User: The target is ribosomal protein eL15 from Thermoplasma volcanium: MSFTNLYQEIREEWKSLKKSEIYDVEKSRMIGWRHGPSVVRLDHPTRIDRARALGYKSKDGFIVVRSRVRRGGSNREKIMGGRRPRRLAYNKLTRKKSLKLIAEERAADKYPNLEVLNSYYVGEDGLYKYYEVILVDKSHPNIYNDPHISWISEPQNTGRVYRGLTSAGYKVRGLRTGRKGSSKSRPSIRANGRLRR

The starting design is an 84-residue minibinder: DELTEEELEEQREMIMELMDLFFDTLELLAEHMKEPKIYLRRIRSFRRELRKLVRNGADVEELNEEVQKFMKFKREVRKIYRQE

How does it sit?

Advisor: Its first and third helices lie against a largely helical target surface, covering Phe3, Leu6, Ile10 and Trp14, with salt bridges alongside. All structures and binding effects here are computed, not measured.

User: In the binder's first helix, Thr25 touches target Trp14 and Leu17. Is Thr25 to Phe worth pursuing?

Advisor: Yes, predicted binding is far better. The ring keeps those contacts and reaches target Glu21, Ile22 and Val25, probably filling space threonine leaves empty. This becomes the template, the design that further substitutions build on.

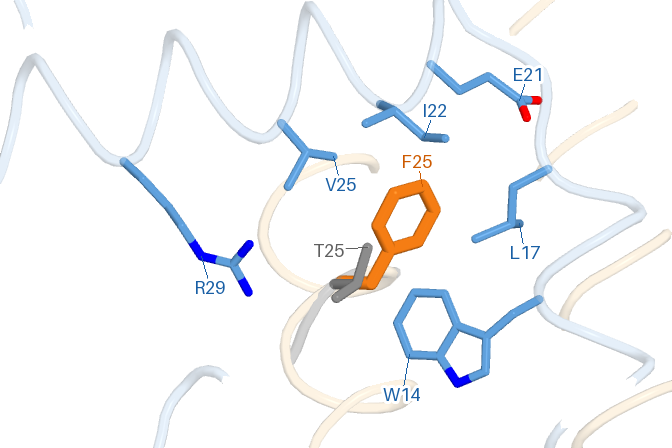
Thr25 to Phe, old side chain gray and new orange, with target residues including Trp14 and Val25 in blue. Here and below, any dashes link polar atoms that lie close in one sampled model; the text follows the consensus of the predictions, so the two can differ.

User: Binder Ile15, Glu17, Leu21 and Phe22 meet target Leu6, Arg52, Trp14 and Ile10, respectively. Would Ile15 to Val, Glu17 to Asp, Leu21 to Gln and Phe22 to His together beat the template?

Advisor: Most likely, yes, and this becomes the template. Gln21 and His22 hydrogen-bond to the target backbone at Ile48 and Ile10. That may outweigh lost salt bridges, though no substitution is isolated.

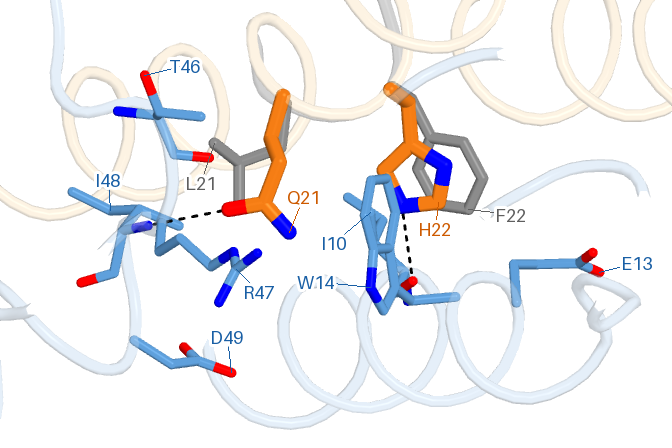
Phe22 to His and Leu21 to Gln near target Ile10, Trp14 and Ile48.

User: Binder Gln11 touches target Phe3, while third-helix Asn64 and Met71 meet target Leu6 and Glu13. Do Gln11 to Met, Asn64 to Ser and Met71 to Phe compromise recognition?

Advisor: No, predicted recognition improves slightly, and all join the template. Phe71 reaches target Ile10 and Met11's backbone hydrogen-bonds to target Tyr7; either might help.

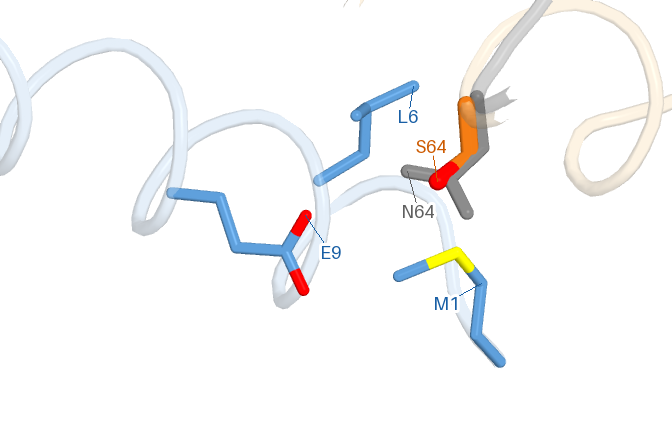
Asn64 to Ser beside target Met1, Leu6 and Glu9.

User: Binder Leu28 rests on target Val25, His32 hydrogen-bonds to target Asp24 and Ser28, and Lys74 grazes target Trp14. Is Leu28 to Val, His32 to Gln and Lys74 to Arg a combination worth pursuing?

Advisor: Not for binding; the prediction is about level, so the template stays. Arg74's salt bridge to target Glu13 may offset the bonds lost with His32.

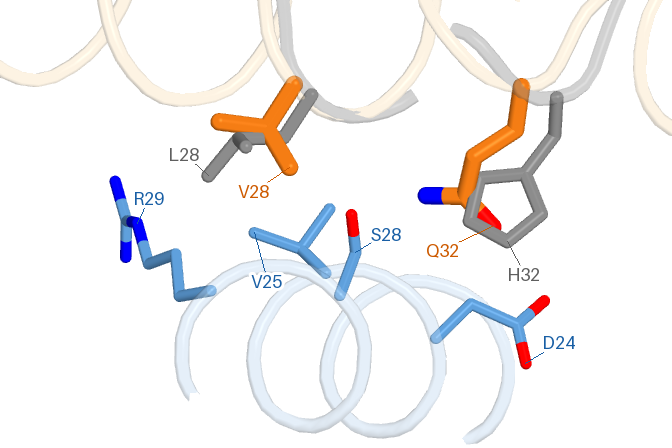
Leu28 to Val and His32 to Gln near target Asp24, Val25 and Ser28.

User: Binder Gln21 bonds to target Ile48's backbone. Would Gln21 to Ile, with Leu28 to Val and Lys74 to Phe, beat the template?

Advisor: Probably not; it is predicted to fall short. Phe74 contacts target Glu13 and Leu17, but Ile21's side chain cannot hydrogen-bond, a plausible cost.

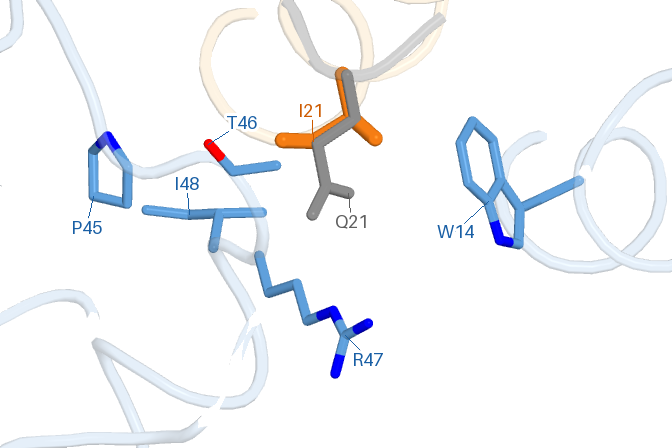
Gln21 to Ile beside target Trp14, Thr46 and Ile48.

User: Binder Val15 touches target Phe3, Phe71 touches target Ile10, and His22 bonds to target Ile10 and Trp14. Do Val15 to Ile, His22 to Phe, His32 to Gln and Phe71 to Met compromise recognition?

Advisor: No, modelled recognition is essentially unaffected, and the template stands. Ile15 and Phe22 lie against target Ile10, perhaps trading hydrogen bonds for nonpolar contact.

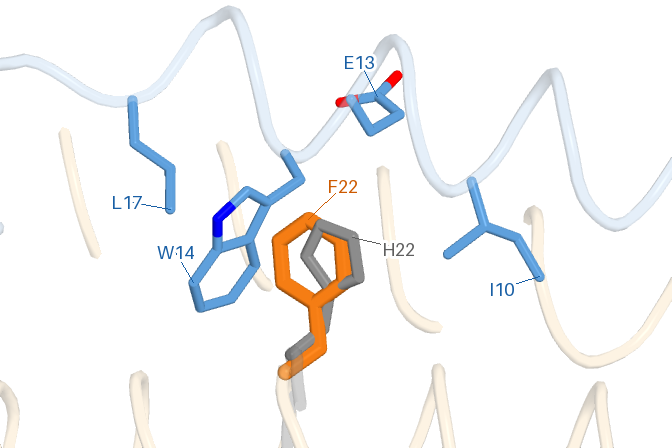
His22 to Phe near target Ile10, Trp14 and Leu17.

User: Binder Met14 leans on target Tyr7 and Arg52. Is Met14 to Asp worth pursuing?

Advisor: Not for binding, which is predicted to stay about the same. Asp14 forms a salt bridge with target Arg52, but stripping water from the charges may cancel the gain.

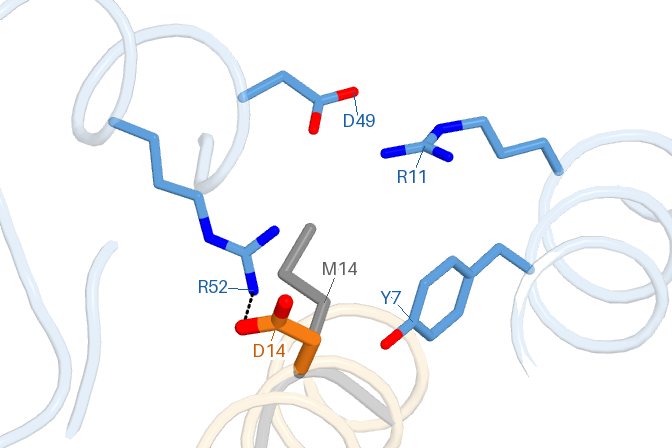
Met14 to Asp beside target Tyr7 and Arg52.

User: Binder Gln21 and Phe25 touch target Trp14, and Phe71 touches target Ile10. Would Gln21 to Leu, Phe25 to Thr and Phe71 to Met beat the template?

Advisor: Probably not; the prediction falls far short. Thr25 hydrogen-bonds to target Arg29 but loses target Leu17, Glu21 and Ile22. Given Phe25's earlier effect alone, its removal probably explains much of this.

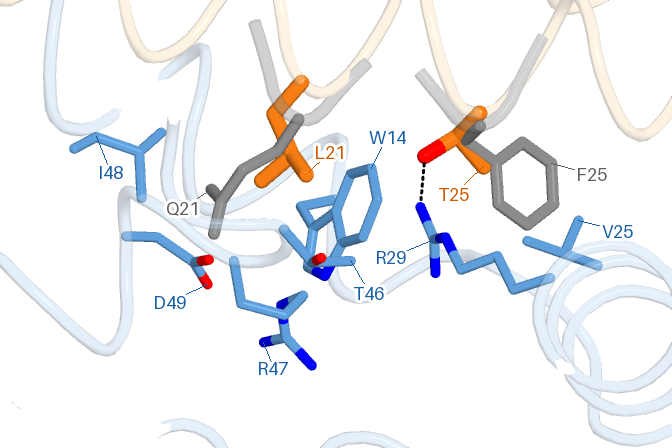
Phe25 to Thr and Gln21 to Leu near target Trp14, Arg29 and Ile48.

User: Binder Tyr81 bonds to target Asp24, while second-helix Phe46 makes no lasting contact. Do His22 to Phe, Leu28 to Val, Phe46 to Tyr and Tyr81 to Lys compromise recognition?

Advisor: Yes, predicted recognition suffers. Neither Tyr46 nor Lys81 holds the target. Since Phe22 and Val28 each appear in variants that match the template, losing Tyr81 is a reasonable suspect.

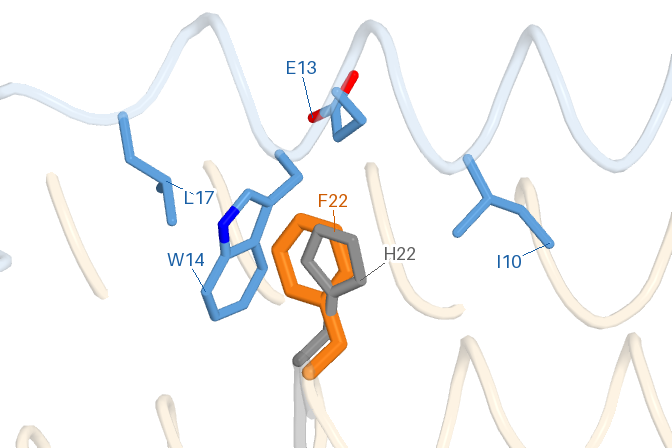
His22 to Phe beside target Ile10, Glu13 and Trp14.

User: Binder His22, Leu28 and Val60 meet target Trp14, Arg29 and Phe3, respectively. Are His22 to Arg, Leu28 to Gln and Val60 to Leu worth pursuing together?

Advisor: Not for binding; the prediction hardly moves, so the template stays. Arg22 keeps the bond to target Ile10's backbone, Gln28 bonds to target Arg29, and Leu60 adds target Ser2. They seem to fill the old roles.

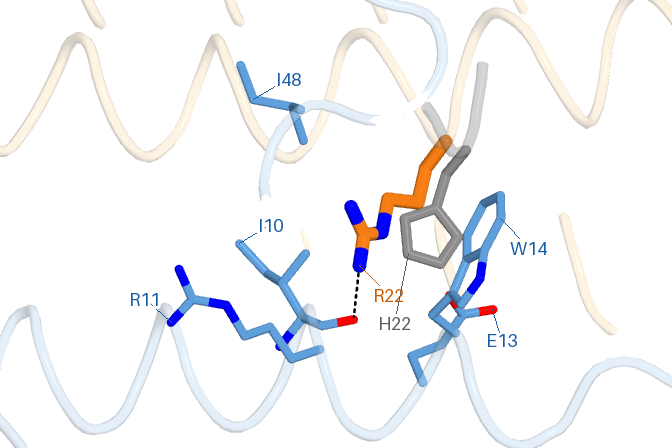
His22 to Arg near target Ile10 and Trp14.

User: Binder Leu29 touches target Glu21 and Val25, and Arg78 bonds to target Ser16 and pairs with that glutamate. Would Leu29 to Asn, His32 to Asp and Arg78 to Leu beat the template?

Advisor: Probably not; expected binding is far worse. Asn29 and Leu78 only brush the target and Asp32 disengages, suggesting a combined loss of packing and polar anchors.

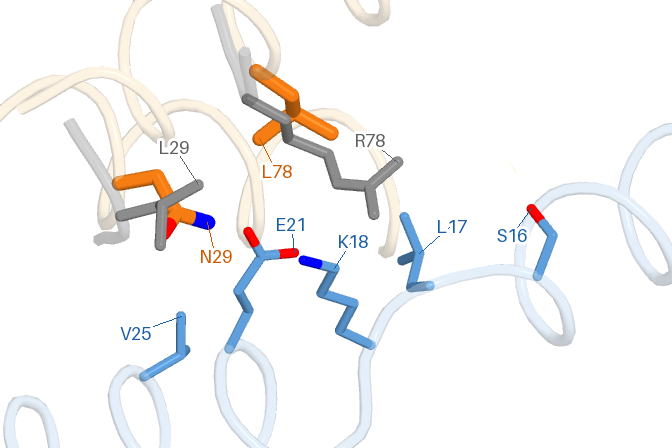
Arg78 to Leu and Leu29 to Asn near target Ser16, Glu21 and Val25.

User: Binder Gln68 bonds to target Glu9, and Arg75 pairs with target Glu13. Do His22 to Tyr, Gln68 to Tyr and Arg75 to Asn compromise recognition?

Advisor: Yes, computed recognition is worse. Both tyrosines hydrogen-bond to the target, but Asn75 loses the salt bridge. That loss or the added bulk could be responsible.

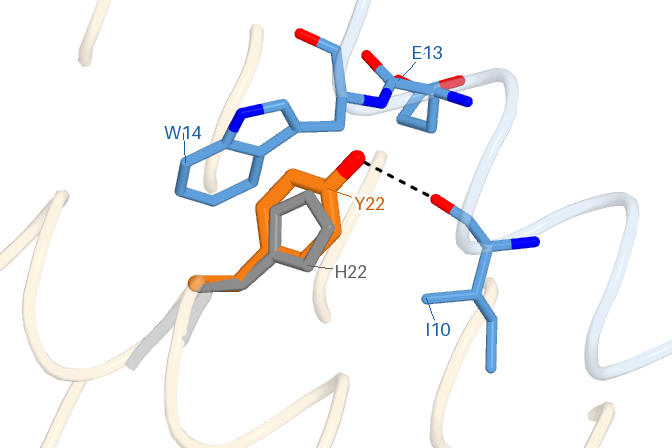
His22 to Tyr beside target Ile10, Glu13 and Trp14.

User: Binder Asp17 bonds to target Ser58, and Leu18 nestles against target Tyr7, Ile10 and Arg11. Is a variant with Met14 to Glu, Asp17 to Trp and Leu18 to Asp worth pursuing?

Advisor: No, predicted binding is far worse, although Glu14 and Asp18 pair with target Arg52. Asp18 puts charge in a greasy site, while Trp17 reaches target His44 and Gln21 loses its bond to target Ile48. Each may contribute.

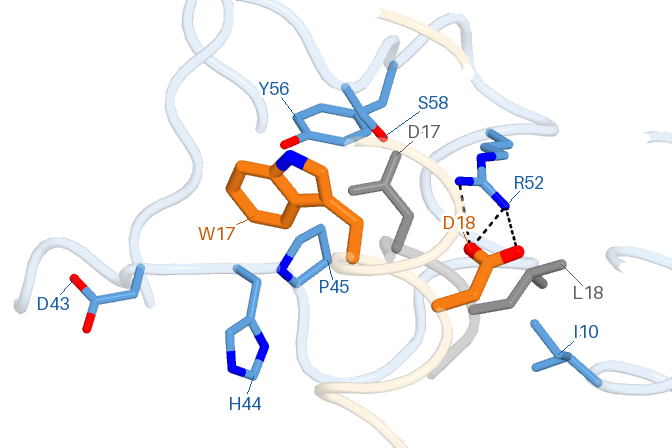
Asp17 to Trp and Leu18 to Asp near target Ile10, His44 and Arg52.

User: Binder Asp20, Leu28 and Ser64 touch target His44, Arg29 and Leu6, respectively. Would Asp20 to Leu, Leu28 to Thr and Ser64 to Met beat the template?

Advisor: Probably not; it is modelled as worse. Leu20 gains target Ile48 and Met64 gains target Glu9, while Thr28 loses target Arg29. These contacts give no clear explanation.

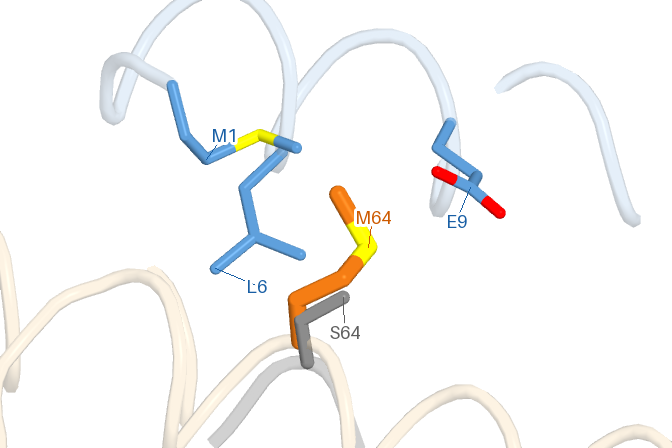
Ser64 to Met beside target Met1, Leu6 and Glu9.

User: Which design is best overall?

Advisor: The template carrying Met11, Val15, Asp17, Gln21, His22, Phe25, Ser64 and Phe71, predicted to bind far better than the start, with a confidently modelled interface: DELTEEELEEMREMVMDLMDQHFDFLELLAEHMKEPKIYLRRIRSFRRELRKLVRNGADVEELSEEVQKFFKFKREVRKIYRQE

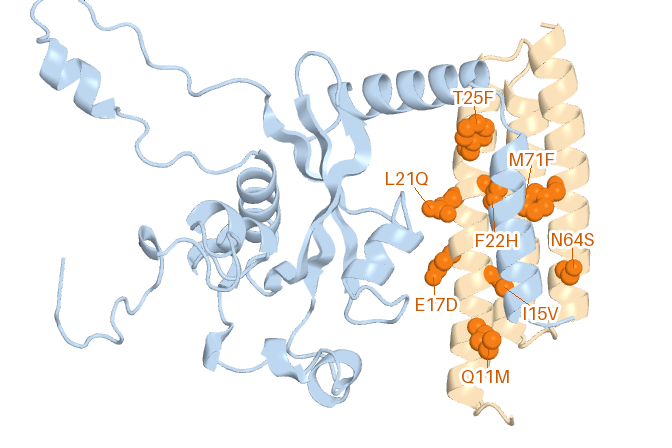
The final complex, target pale blue and binder pale orange, with substituted side chains as orange spheres.

User: What does this target want from a binder?

Advisor: Most clearly, the predictions favor a large hydrophobic side chain, phenylalanine, at binder position 25, against target Trp14, Leu17 and Val25. Grouped substitutions suggest keeping nonpolar Leu18 and Leu29, a hydrogen-bonding Gln21, and Arg75, Arg78 and Tyr81 facing the target's acidic Glu13, Glu21 and Asp24.

Binder positions 14 and 22 tolerate some variety. The predictions discourage shrinking Phe25, putting charge at position 18 or stripping the third helix's polar anchors, and an extra salt bridge alone need not help.